# Changes to a minibinder against a Streptococcus cyclophilin-like domain-containing protein

Target sequence: MKKYLRILFIVMAVLLSACQPSQQNHIHKKVSGEKMIKVSVNNKTFKLLLNDSTAAREFQDSLPLTLKMSDVNGNEKYAVLDRDFTSNNHRAGKIHSGDLKLWAGNGLVLFYDDFSSSYSYTDLGKIVDNSGLADSLGRGSVTVTFEEEN

Starting binder sequence: QLIDALFDDVDIDALSLEELVEVVQELIDALLENEEFREKYGFPADMIAYQRDRLAQRIEQYDEDPSEEVEEELQREAKRQYLFFKRRREQAQ

Modelled complex:
Amino acid sequence: MKKYLRILFIVMAVLLSACQPSQQNHIHKKVSGEKMIKVSVNNKTFKLLLNDSTAAREFQDSLPLTLKMSDVNGNEKYAVLDRDFTSNNHRAGKIHSGDLKLWAGNGLVLFYDDFSSSYSYTDLGKIVDNSGLADSLGRGSVTVTFEEEN
Amino acid sequence: QLIDALFDDVDIDALSLEELVEVVQELIDALLENEEFREKYGFPADMIAYQRDRLAQRIEQYDEDPSEEVEEELQREAKRQYLFFKRRREQAQ
Repeated sequence: MKKYLRILFIVMAVLLSACQPSQQNHIHKKVSGEKMIKVSVNNKTFKLLLNDSTAAREFQDSLPLTLKMSDVNGNEKYAVLDRDFTSNNHRAGKIHSGDLKLWAGNGLVLFYDDFSSSYSYTDLGKIVDNSGLADSLGRGSVTVTFEEEN
Repeated sequence: QLIDALFDDVDIDALSLEELVEVVQELIDALLENEEFREKYGFPADMIAYQRDRLAQRIEQYDEDPSEEVEEELQREAKRQYLFFKRRREQAQ
């Protein structure tokens, strides 16, 4: 009896988590855990605001990072990280230039165009002022440095 | 050779959805298996794997909901990936 009751509770908790609406995942109260980091590309710098998720803290703890990022589809740059981070995936909906997301636990994605997507990602943060971002990233492979702001 | 034939001998506008998806899947698999080709033409394995995973997610969505809207999304993704790989090969020559 008690053994089956515990199993049922665990299953119900998992199902409830899986049914969490995407709006709830996007409605975060701003907390002191959000951090500004610097993104450097081709002698240009951008400020990126990390959210307060577990993945964003793990990403922050891995800094500084210098990555050779591949261009994908003319709207995003992609690199595989050397470890898996904690995922909390949800369907992206509207993507904006400057969004930073995690694919499949170890794929870092920096978007540089606006479009709709039904792909699922873990949100990490976004560039605060994306002016000139697409031009700085270009259409090919590019080296991007992520580091804490001093 | 085989990868080159997938680029040179295919008219993607004449393919059914199933045929288009199969061509793109074969192209992805062949690119992942041929390191020499990837290095010669600038196809990072990570980028190919990312496209594979995205296509697989669209296929899964279509299998779950074969509505016209989801079918069009799969077709658009497969065509976009094919043309992306084709253009990248052409620019590397």

All structures and outcomes described here were predicted by computation, and none was measured experimentally.

## I to L at position 48, R to N at position 80

Binder R80 hydrogen-bonded to target N73, while I48 had no steady target contact. Predicted binding was enhanced by replacing them, and this design became the parent sequence. Neither L48 nor N80 steadily touched the target, but binder E77 now packed against target Y119. The bond from R80 was apparently dispensable.

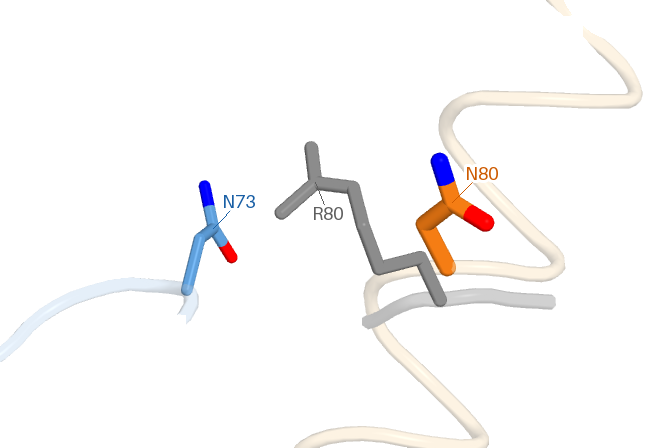
R to N at position 80 beside target N73, with the old side chain gray, the new one orange and the target blue. Throughout, dashed lines are the polar contacts of just the one model drawn; a bond that most other predictions lack is treated as absent in the text.

## D to Y at position 53, R to P at position 88

Binder D53 rested on target W103, and R88 hydrogen-bonded to the backbone of target D71. These changes were a large loss for predicted binding, and were discarded. No reliable binding arrangement emerged. Proline may have disrupted helix 5, or tyrosine may have crowded W103.

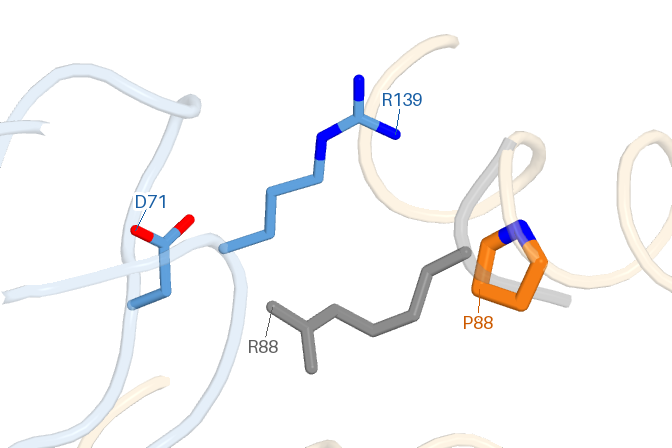
R to P at position 88, overlaid on the parent's pose, with target D71 and R139.

## R to Q at position 54, E to R at position 73

Binder R54 formed a salt bridge with target E76 and lay against target W103 and Y119; binder E73 hydrogen-bonded to target S118. What the changes produced was much weaker modelled binding, so the parent sequence stood. Q54 kept the aromatic contacts but lost the salt bridge, and R73 approached the likewise positive target R91. Either electrostatic penalty could have been responsible.

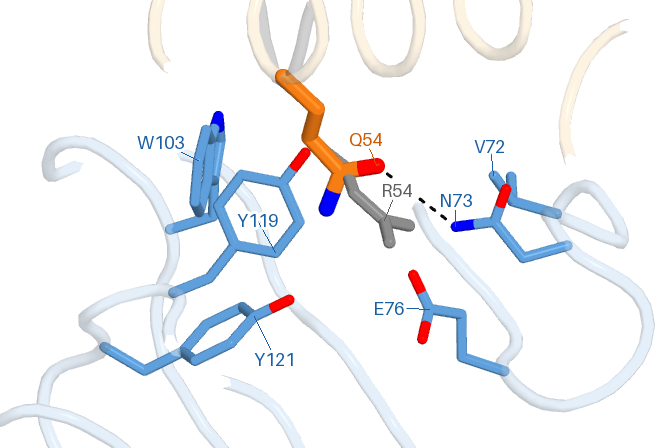
R to Q at position 54, with target N73, E76, W103, Y119 and Y121.

## R to Y at position 58, R to L at position 88

Binder R58 hydrogen-bonded to target S118 and Y119, and R88 to the backbone of target D71. The binder with both changes was a far weaker predicted hit than the parent sequence, and was dropped. It could not be placed with confidence. Leucine's side chain cannot hydrogen-bond, and tyrosine may have fitted the target loop poorly.

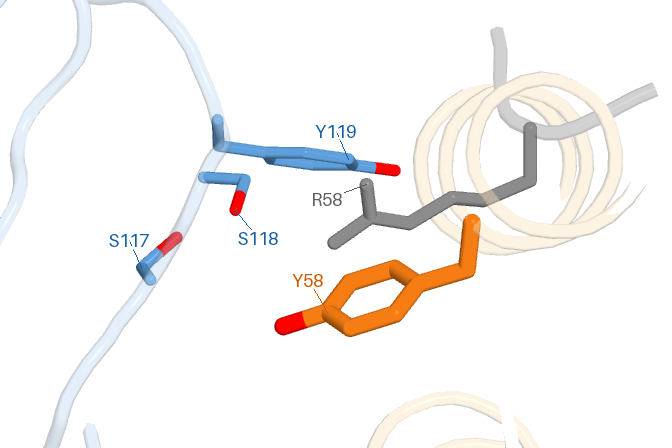
R to Y at position 58, with target S117, S118 and Y119.

## R to I at position 54, Q to F at position 57

Binder R54 and Q57, on helix 4, both touched target Y119, and R54 paired with target E76. Replacing them rendered the binder far less potent in the prediction, and neither change was kept. The modelled complex was uncertain, although isoleucine plausibly left E76 without a charged partner.

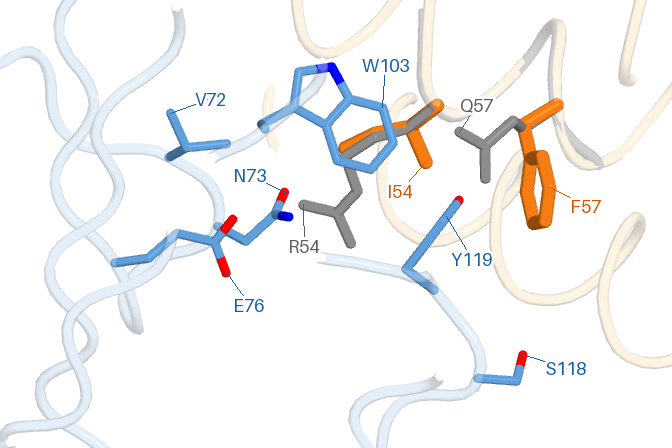
R to I at position 54 and Q to F at position 57, overlaid on the parent's pose, with target E76, W103 and Y119.

## Q to F at position 57, F to M at position 84

Binder Q57 lay against target Y119, and F84 against target V72 and N73. Were these changes adopted, the target was expected to be held much more weakly, so they were set aside. F57 still touched Y119, but M84 made no lasting contact, and binder Y50 and Q51 lost some packing. The disturbance seemed to extend beyond the changed positions.

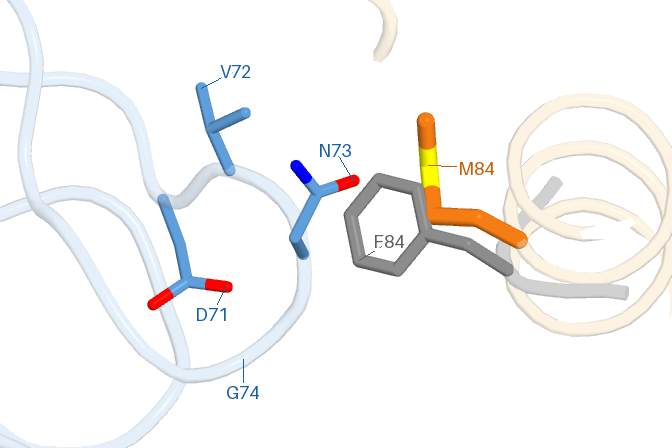
F to M at position 84, with target V72 and N73.

## M to L at position 47, D to G at position 53

Binder M47 touched target V72, and D53 touched target W103. Computed binding was greatly diminished by these changes, and the parent sequence remained. L47 packed against target S70 and V72, but G53 only grazed W103, and binder Q51 lost its contacts with target V72 and N73. Glycine may also have loosened helix 4.

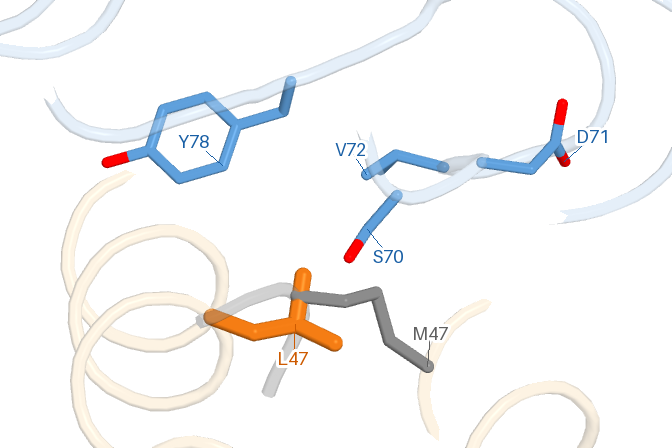
M to L at position 47, with target S70, V72 and Y78.

## Q to R at position 51, F to D at position 84

Binder Q51 and F84 both contacted target V72 and N73, with Q51 hydrogen-bonding to the latter. The pair of changes amounted to a heavy loss for predicted binding and was rejected. R51 scarcely reached those residues, and D84 had no steady partner, suggesting a weakened hold on this stretch of the target.

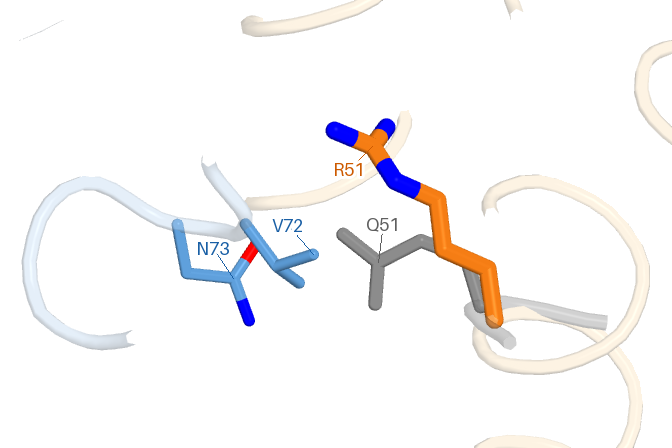
Q to R at position 51, with target V72 and N73.

## Q to R at position 51, R to K at position 54

Binder Q51 hydrogen-bonded to target N73, and R54 paired with target E76. The changes produced far weaker predicted binding and were not retained. R51 and K54 preserved both interactions, yet the binder shifted, and its Y50, E77 and F84 lost packing contacts. Side-chain shape probably mattered as well as charge.

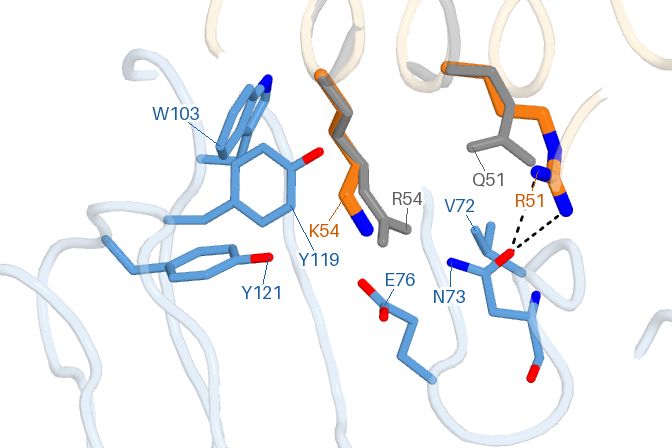
Q to R at position 51 and R to K at position 54, with the parent overlaid on the new pose beside target N73, E76, W103 and Y119.

## D to E at position 46, R to T at position 54

Binder D46 hydrogen-bonded to target S70, while R54 engaged target E76, W103 and Y119. This design was a much weaker computed hit than the parent sequence and went no further. It had no dependable placement. Threonine, short and neutral, presumably could not substitute for arginine, though E46 may have contributed.

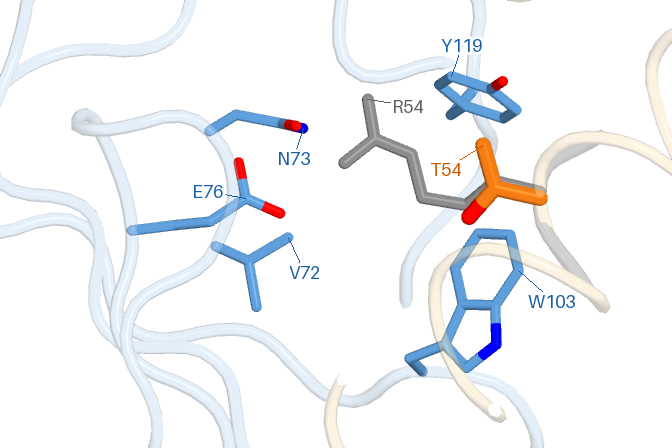
R to T at position 54, overlaid on the parent's pose, with target E76, W103 and Y119.

## E to D at position 77, F to D at position 84

On helix 5, binder E77 packed against and hydrogen-bonded to target Y119, and F84 touched target V72 and N73. The changes rendered the binder more potent in the prediction, and both were carried forward.

D77 kept both interactions, and D84 touched N73 despite the nearby negative charge of target D71. Binder Y50 gained packing against target V109, and R54 exchanged its backbone hydrogen bond to target Y119 for a bond to target Y121. Helix 4 may have seated better. Since D84 had also appeared in a rejected design, its effect could not be judged apart from its companion change.

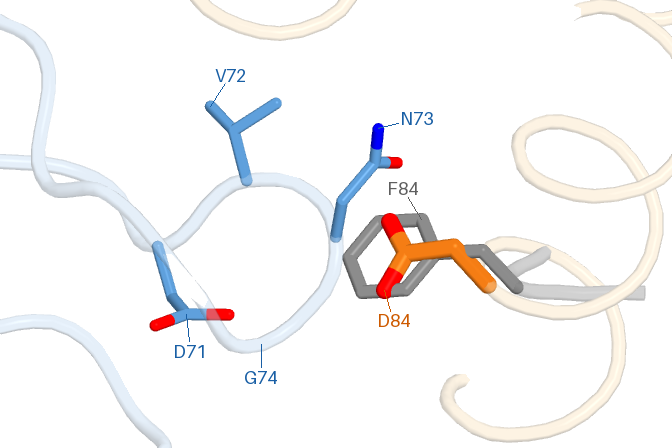
F to D at position 84, with target D71, V72 and N73.

## M to N at position 47, E to T at position 73

Binder M47 now touched target S70, while E73 formed a salt bridge with target R91 and hydrogen-bonded to target S118. With these changes, the target was expected to be held far more weakly, so neither was adopted. N47 added hydrogen bonds to target S70 and D71, but T73 hardly reached S118, and the binder moved. Losing the salt bridge may have outweighed the new bonds.

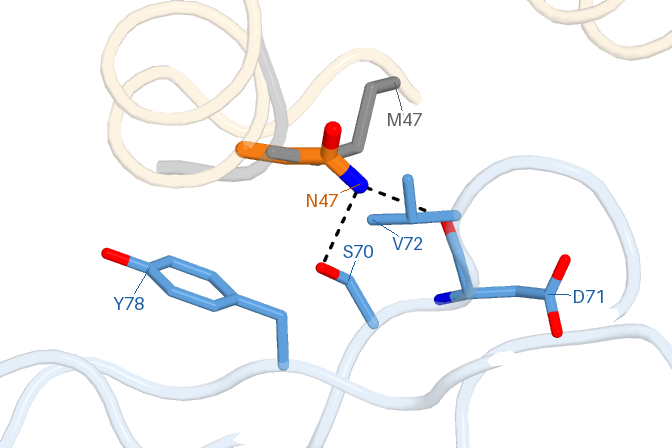
M to N at position 47, with target S70 and D71.

## D to L at position 46, L to R at position 55

Binder D46 hydrogen-bonded to target S70, and L55 only brushed target Y119. Predicted binding was sharply diminished by the changes, which were discarded. No trustworthy complex was available to explain why. Leucine could not supply the side-chain hydrogen bond, and R55 may have upset the binder's own packing.

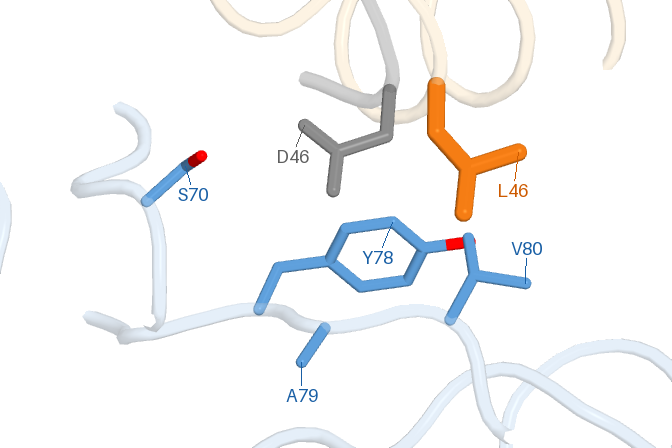
D to L at position 46, overlaid on the parent's pose, with target S70, Y78 and V80.

## R to Q at position 58, R to E at position 88

Binder R58 contacted target S118 and Y119 near the positive target R91, and R88 bonded to the backbone of target D71. The changes were a loss for modelled binding, and the parent sequence stayed. Q58 hydrogen-bonded to Y119, but E88 had no steady contact and the binder shifted. Relieving charge repulsion apparently did not repay the lost interactions.

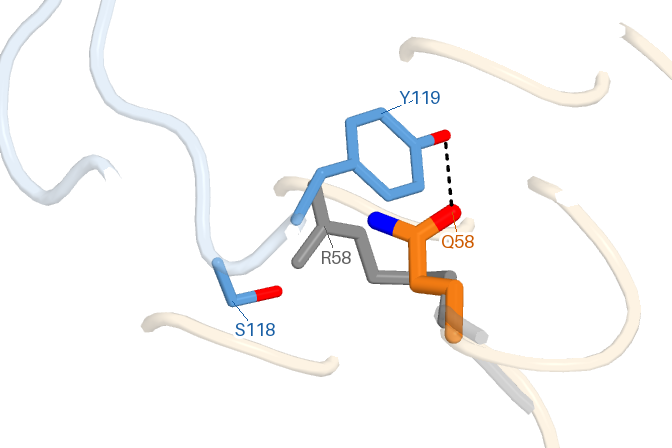
R to Q at position 58, with the parent overlaid on the new pose beside target S118 and Y119.

## Q to R at position 75, Y to H at position 82

Neither Q75 nor Y82, on binder helix 5, consistently touched the target. What their replacement produced was tighter predicted binding, and this design became the parent sequence. R75 and H82 also lacked steady contacts, while binder R58 and D77 each lost a hydrogen bond to the target. The contacts did not explain the gain.

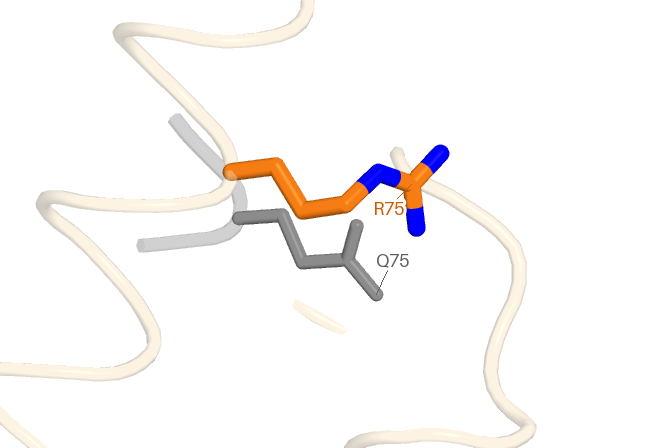
Q to R at position 75, with no target residue near enough to draw.

## F to L at position 7, R to M at position 58

Binder F7, on helix 1, had no regular target contact; R58 lay against target S118 and Y119, near target R91. The changed binder was a weaker predicted hit than the parent sequence and was not kept. L7 stayed off the interface, and M58 retained the packing without the repulsion, but binder Y50 lost its packing against target Y121. That loss, or an effect of L7 on the fold, may have been the cause.

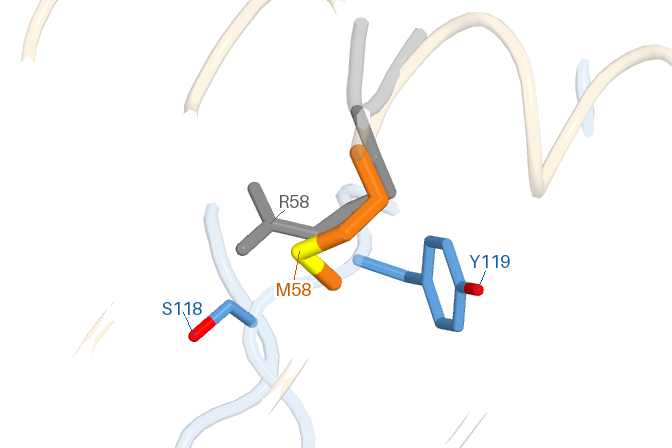
R to M at position 58, with target S118 and Y119.

## What the target wants from a binder

The best design, predicted to bind far better than the start, carried L48, R75, D77, N80, H82 and D84.

Final sequence: QLIDALFDDVDIDALSLEELVEVVQELIDALLENEEFREKYGFPADMLAYQRDRLAQRIEQYDEDPSEEVEEELRRDAKNQHLDFKRRREQAQ

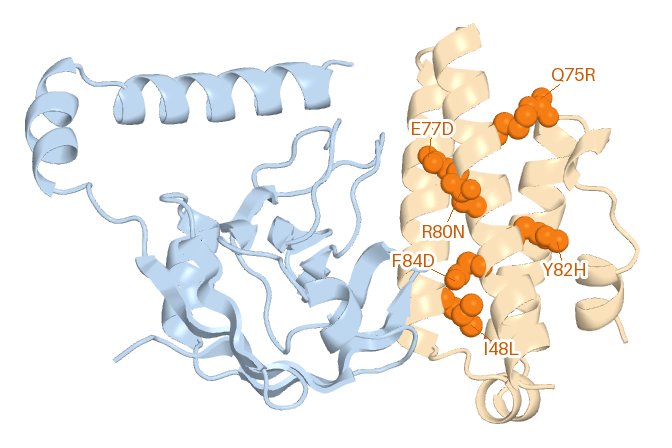
The final complex, with the target pale blue, the binder pale orange and side chains that differ from the start as orange spheres.

The predictions favored an interface centered on binder helix 4. Y50, never varied, set an aromatic ring among target V72, Y78, W103, V109 and Y121 and hydrogen-bonded to target E76. Arginine at position 54 paired with E76 and lay against target W103 and Y119, while glutamine at position 51 bonded to target N73. Around these, the favored binder kept D46, M47, D53, Q57 and R58. Helix 5 supplied an acid at position 73 for target R91, a short aspartate at 77 against target Y119, and a hydrogen-bond donor at 88 for the backbone of target D71.

The predictions disfavored every design that replaced binder R54, even with lysine, and all that replaced Q51, D53, R58, E73 or R88. Glycine and proline within the helices also looked risky. Because changes came in pairs, no single effect was isolated, but the gains all came from changes at or beyond the edge of the interface that left its central residues in place.